Engineer: A phenylalanine on our target, an RNA polymerase sigma-70 factor from Hymenobacter, sits among the hydrophobic side chains of a 66-residue minibinder.

Target: MPFAISSSDHHYLQALALSDEAAFDALFTRHYSGMVRYAKSLLPYPSDAAEDVTADVFCTLWTGRAHLAVQGSLASYLYTAVKHRVYDRLRQQRRTPLRFDEDEASALQPEFSYLEPDHLLSFQELNQQVLHLIDKLPDRTRTVFQLHREGNLTYEEIATLLAISINSVKTHMFRALRFLKSALHVSGVL

Starting binder: MSEAERRFFELFRKFLRAVGDGDDDGVDRSAEEVKEAAREVFSPPEFALFVELVELLLEIAGPDNR

Structure prediction before any mutation:
């Protein structure tokens, strides 16, 4: 049974300190896929290293659970650990991680498909449409959006993690949400 | 289609219209209604995914429409 899906980081940290395997499994299940996706965004080419790095982060979390020094949220701790391990791996390989310190200059141009006016839309169809639209976001905007939605990171935590201004985070989120709203409106969903 | 499923689809369409219209109070109310109906039609894992979609659509409808 999964440990409670809660925003209470204090509860998870206490449970981990008591070697609660269910709490660990809940954190893994909650964060693994988003962390792998973030690790892939940092790698300069397709690589299986993202899964290895993410697994290493969780292994370290478990082995060091008794004296975790978490500043900020637990999600921020996990994503920062992923970033550092990717950087360490690339440094050992003498490679440069993908940089985030330059904003994309391209204008976001949504492509829309038209739905019949009386088409009955199921949840599954809408969910697939939304996932498809997220994939159309520019890489940097998609990374910020996914850190917020999947990672449950605050804008301040994202700004710190990516070493960009909070205003840049807000701009990426605005672009993502505006794109999604416009695409869903033109498709007839909204 | 069961009565619960029909109620769910009616409330889901109502929610989507509220999101599209930018009606902040209507969006919040319809979001709670559709989540309640969804409990009766979805398994716990499916319900969790549906709630995540609702929360995204709420963010799409949020302050950017003001």
């Amino acid at each position: 049974m999964p440990f409670a899906i809660s925003s209470s980081d204090h509860h998870y940290l206490q449970a981990l300190a008591l070697s609660d395997e269910a709490a660990f499994d809940a954190l893994f299940t909650r964060h693994y896929s988003g962390m792998v996706r973030y690790a892939k965004s940092l790698l300069p080419y397709p690589s299986d290293a993202a899964e290895d790095v993410t697994a290493d982060v969780f292994c370290t979390l478990w082995t060091g659970r008794a004296h975790l020094a978490v500043q900020g949220s637990l999600a921020s701790y996990l994503y920062t650990a992923v970033k550092h391990r990717v950087y360490d791996r690339l440094r050992q390989q003498r490679r440069t991680p993908l940089r985030f310190d330059e904003d994309e200059a391209s204008a976001l141009q949504p492509e829309f498909s038209y739905l019949e006016p009386d088409h009955l839309l199921s949840f599954q169809e809408l969910n697939q449409q939304v996932l498809h639209l997220i994939d159309k976001l520019p890489d940097r905007t998609r990374t910020v959006f996914q850190l917020h939605r999947e990672g449950n990171l605050t804008y301040e935590e994202i700004a710190t993690l990516l070493a960009i201004s909070i205003n840049s985070v807000k701009t990426h989120m605005f672009r993502a949400l505006r794109f999604l709203k416009s695409a869903l409106h033109v498709s007839g969903v909204l | 289609m069961s009565e619960a499923e029909r109620r769910f689809f009616e409330l889901f369409r109502k929610f989507l219209r509220a999101v599209g219209d930018g009606d902040d109070d209507g969006v919040d109310r319809s979001a709670e209604e559709v989540k309640e109906a969804a409990r009766e039609v979805f398994s716990p894992p499916e319900f969790a995914l549906f709630v995540e979609l609702v929360e995204l659509l709420l963010e799409i409808a949020g302050p950017d429409n003001r």

Analyst: That is F123; residues numbered above 100 are all the target's. The structures and binding effects here are computed, not observed. Binder F12, F42, F50 and L53 surround F123, while further along binder helix 3, L56 meets F145, E59 pairs with R149, and I60 lies against L180 and K181.

Engineer: Each round mutates the incumbent, the best design so far. Would D21A make a stronger or weaker binder?

Analyst: Neither; predicted binding is comparable. This helix 1 position makes no lasting target contact with either side chain, and the starting design stays.

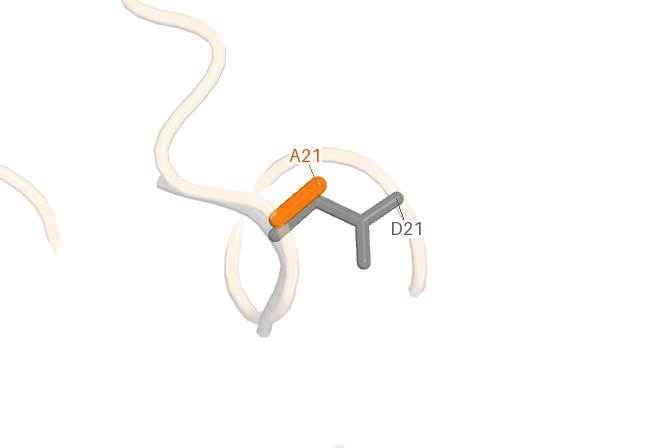
D21A, old side chain gray and new orange, with no target residue, otherwise blue, close enough to draw. Here and below, any dashes link polar atoms that lie close in one sampled model; the discussion ignores those that don't recur across predictions.

Engineer: Does F12S/V19I/F50V/E55G make a better binder?

Analyst: No, it is predicted to be about the same, so it is dropped. The smaller S12 and V50 still reach F123, and I19 keeps L190. Position 12 loses L126, but L53 gains N127 and V130, perhaps compensating.

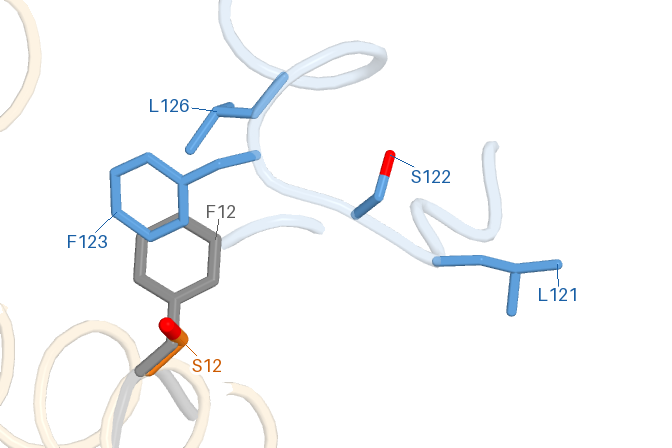
F12S beside target L121, S122, F123 and L126.

Engineer: Is F12Y/E55S harmful or helpful?

Analyst: Helpful, by prediction, and it becomes the incumbent. Y12 in helix 1 keeps a ring against F123, trades L126 for L120 and S122, and hydrogen-bonds to the L121 and F123 backbone. In helix 3, S55 hydrogen-bonds to R149, which E55 only grazes. Either new hydroxyl could account for the gain.

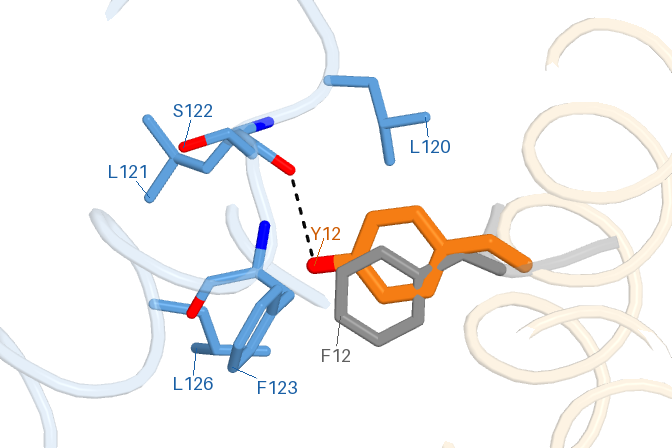
F12Y beside target L120, L121, S122 and F123.

Engineer: Does the Y12V/S55D/L56K/R66T variant lose affinity?

Analyst: Yes, predicted affinity falls sharply, and no reliable pose emerges. Valine cannot make Y12's hydrogen bonds, and lysine would put a positive charge where L56 meets F145 and R149. Both are plausible causes.

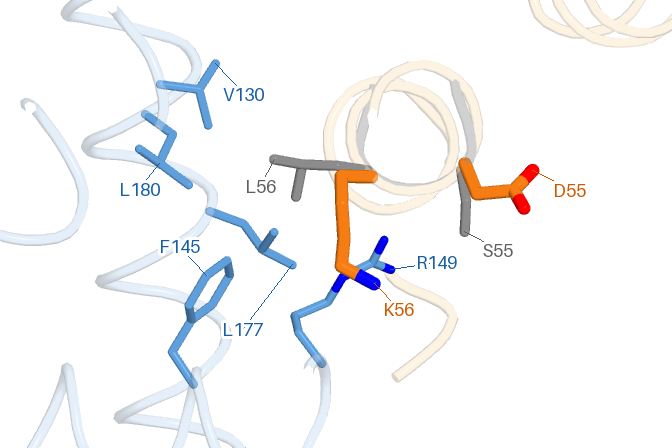
L56K and S55D overlaid on the earlier pose, near target F145 and R149.

Engineer: Would R13H/F50P/L53Y/L57I bind more strongly or more weakly?

Analyst: Far more weakly in the prediction, with no dependable placement. Proline may distort helix 3 beside F123, and tyrosine may overfill L53's space against F123 and L126.

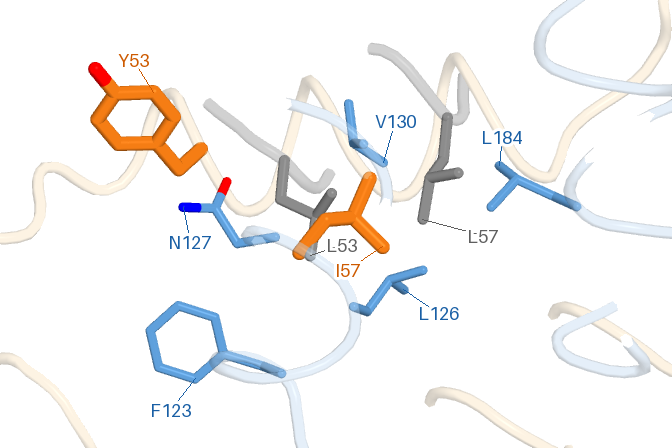
L53Y and L57I overlaid on the earlier pose, near target F123, L126 and L184.

Engineer: Does E46W improve the binder?

Analyst: No, it is predicted to be worse. Tryptophan in helix 3 turns a glancing contact with F123 and Q124 into a full one, but Y12 loses S122 and its backbone hydrogen bonds, apparently a poor exchange.

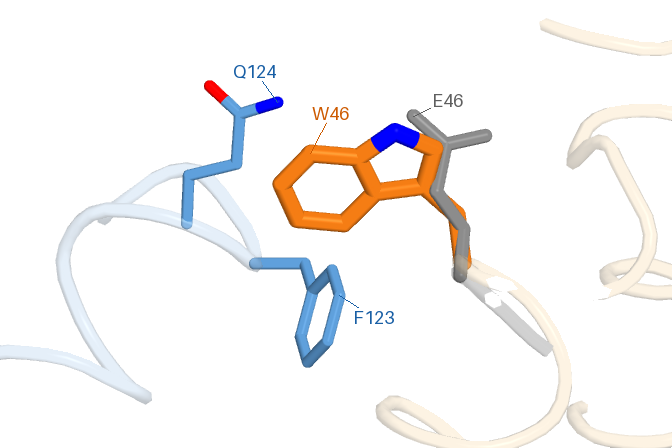
E46W beside target F123 and Q124.

Engineer: Does E59D hurt or help?

Analyst: Neither, as modelled, so the incumbent stays. The shorter acid keeps the R149 salt bridge and L177 contact while losing the hydrogen bond to H148, which therefore seems dispensable.

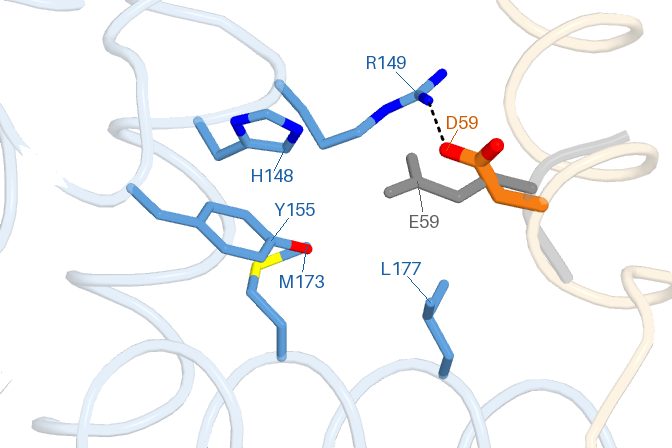
E59D beside target H148, R149 and L177.

Engineer: Does L16N/E52K/L56P/L57R cost affinity?

Analyst: Yes, the predicted loss is large, and the binder's position becomes uncertain. E52K reverses a charge paired with R149, while proline replaces the leucine against F145 and may break helix 3. No single mutation can be blamed.

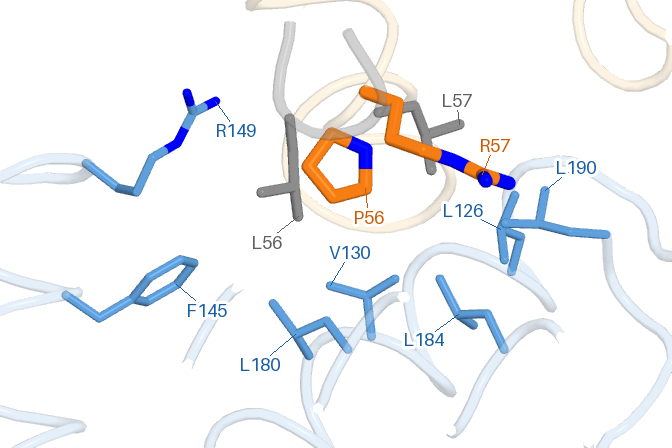
L56P and L57R overlaid on the earlier pose, near target L126, F145, R149 and L184.

Engineer: With L57W, would you call the binder stronger or weaker?

Analyst: Much weaker, by prediction. L57 in helix 3 only brushes L126 and L184. Tryptophan presses against L115 and L184, but the binder shifts and Y12 loses its backbone hydrogen bonds. Light contact evidently need not mean spare room.

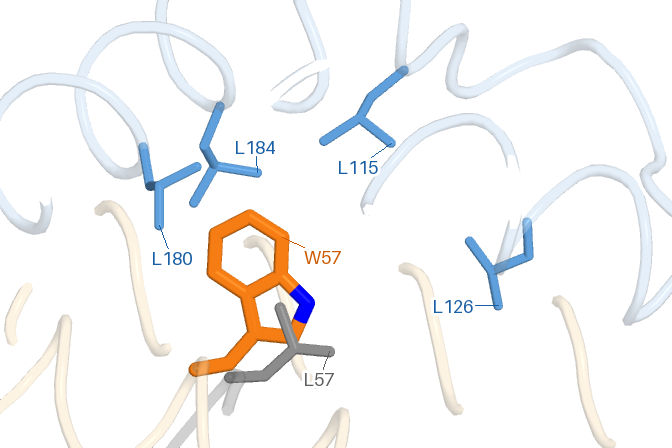
L57W beside target L115, L126 and L184.

Engineer: Does P63V make a better binder?

Analyst: Yes, it is predicted to, and it is carried forward. P63 has no stable partner, whereas valine nestles against F174, L177 and R178, and neighboring D64 gains a salt bridge to K181. Removing proline may also steady the end of helix 3.

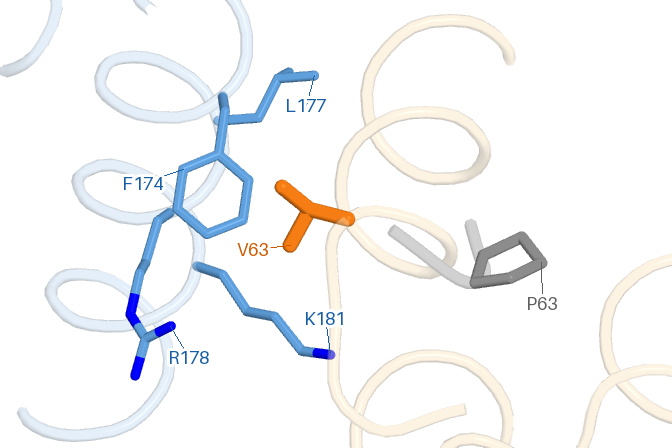
P63V, with the old binder overlaid on the new pose, near target F174, L177, R178 and K181.

Engineer: Is R13F/L53Y/E59M/I60V harmful or helpful?

Analyst: Very harmful, as computed, leaving no trustworthy pose. Methionine cannot keep E59's salt bridge to R149, valine offers L180 and K181 less surface than I60, and Y53 may crowd F123. Their shares cannot be separated.

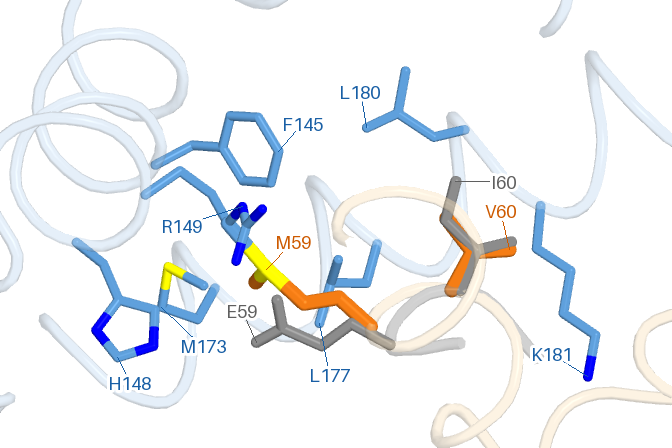
E59M and I60V near target H148, R149, L180 and K181.

Engineer: Does the Y12F/F42V/L53Y/I60W variant lose affinity?

Analyst: Yes, a great deal in the prediction, and no clear binding arrangement remains. Y12's hydroxyl goes, loop residue 42 shrinks beside F123, and large rings replace L53 and I60, possibly obstructing helix 3.

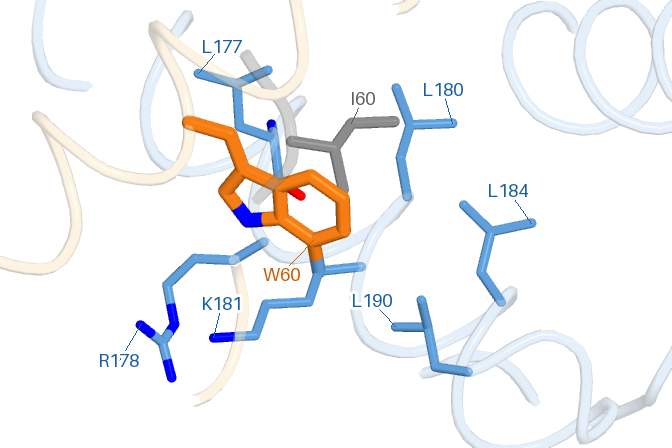
I60W near target L177, L180, K181 and L184.

Engineer: Would Y12F/R13Y/V63Y/N65D strengthen or weaken binding?

Analyst: It is expected to weaken it. The pose shifts, F12 lacks Y12's hydrogen bonds, Y63 loses valine's contacts, and D64 parts from K181. New bonds from Y13 to the L121 backbone and D65 to R149 apparently fail to compensate.

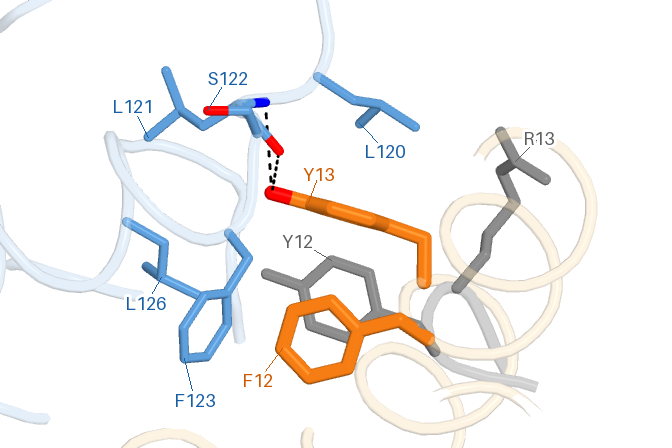
Y12F and R13Y beside target L120, L121 and F123.

Engineer: Does F8Y/K14R/F42L/L49T make a better binder?

Analyst: Yes, by prediction, and it becomes the incumbent. L42 and T49 retain F123, Y8 now skims it, and position 14 stays off the interface. L16 gains L126 and L53 gains N127. Smaller neighbors may let F123 settle closer, but the contacts single out no mutation.

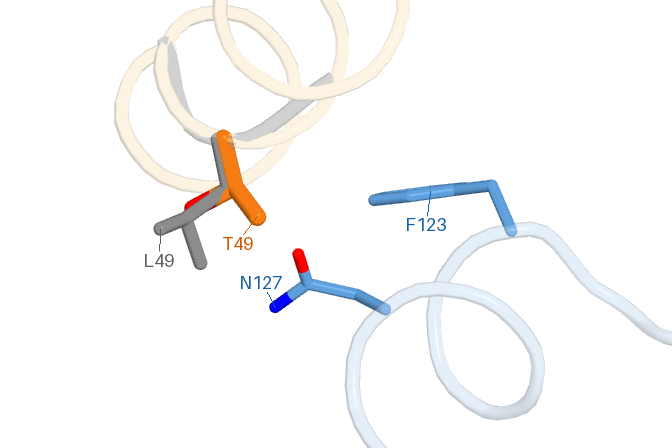
L49T beside target F123 and N127.

Engineer: Is E59D/N65H harmful or helpful?

Analyst: Neither, as modelled, and it is set aside. D59 holds R149 and L177 but lets go of H148, and position 65 has no steady contact either way.

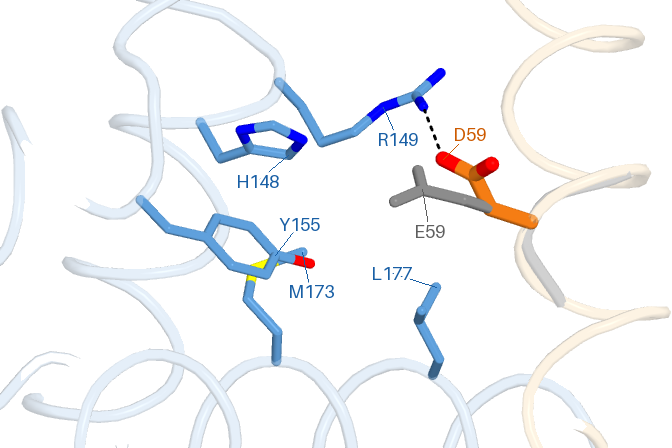
E59D with target H148, R149 and L177.

Engineer: Does E59D alone lose affinity in this incumbent?

Analyst: No, predicted affinity is preserved. Again the salt bridge survives without the H148 bond, suggesting that charge matters more than length. With nothing gained, E59 stays.

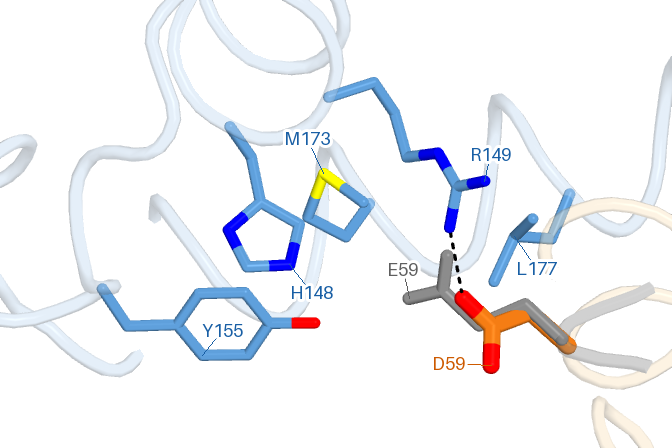
E59D near target H148, R149 and L177.

Engineer: Would E46A give a stronger or weaker binder?

Analyst: Neither; computed binding is comparable, and the incumbent stands. E46 here rests against F123, which alanine scarcely reaches, so that contact seems to add little.

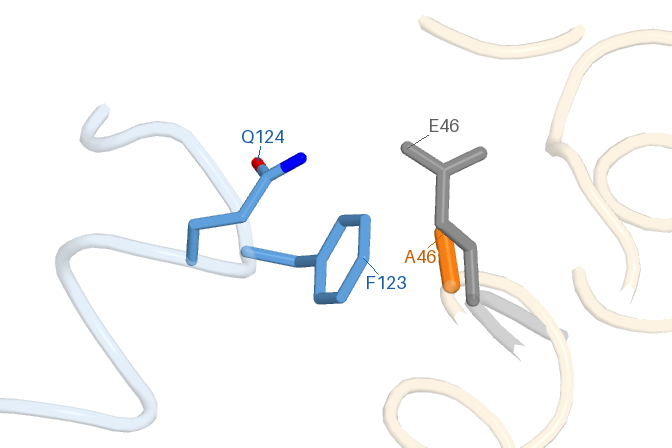
E46A beside target F123 and Q124.

Engineer: Which design is best overall?

Analyst: The one carrying F8Y/F12Y/K14R/F42L/L49T/E55S/P63V. It is predicted to bind far better than the start, with a confidently modelled interface.

Final binder: MSEAERRYFELYRRFLRAVGDGDDDGVDRSAEEVKEAAREVLSPPEFATFVELVSLLLEIAGVDNR

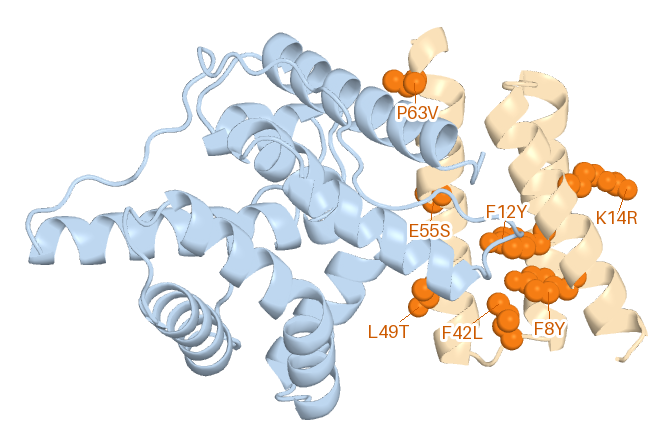
The final complex, target pale blue and binder pale orange, with side chains that differ from the start as orange spheres.

Engineer: What does this target want from a binder?

Analyst: The predictions favor a largely hydrophobic cradle for F123, built from binder L42, T49, F50 and L53, with a tyrosine at 12 that also hydrogen-bonds to the target backbone. Around R149 they favor E52, S55 and an acid of either length at 59. They also favor modest aliphatic side chains along helix 3: L56 against F145, I60 against L180, and V63 against F174 and L177, with D64 pairing with R178 and K181. Only P63V shows its benefit in isolation.

They disfavor tryptophan at 46 or 57, where added contact comes with the loss of Y12's hydrogen bonds. Tyrosine at 53, large rings at 60 or 63, prolines within helix 3 and positive charges near R149 also look worth avoiding, though that evidence comes from combined mutations.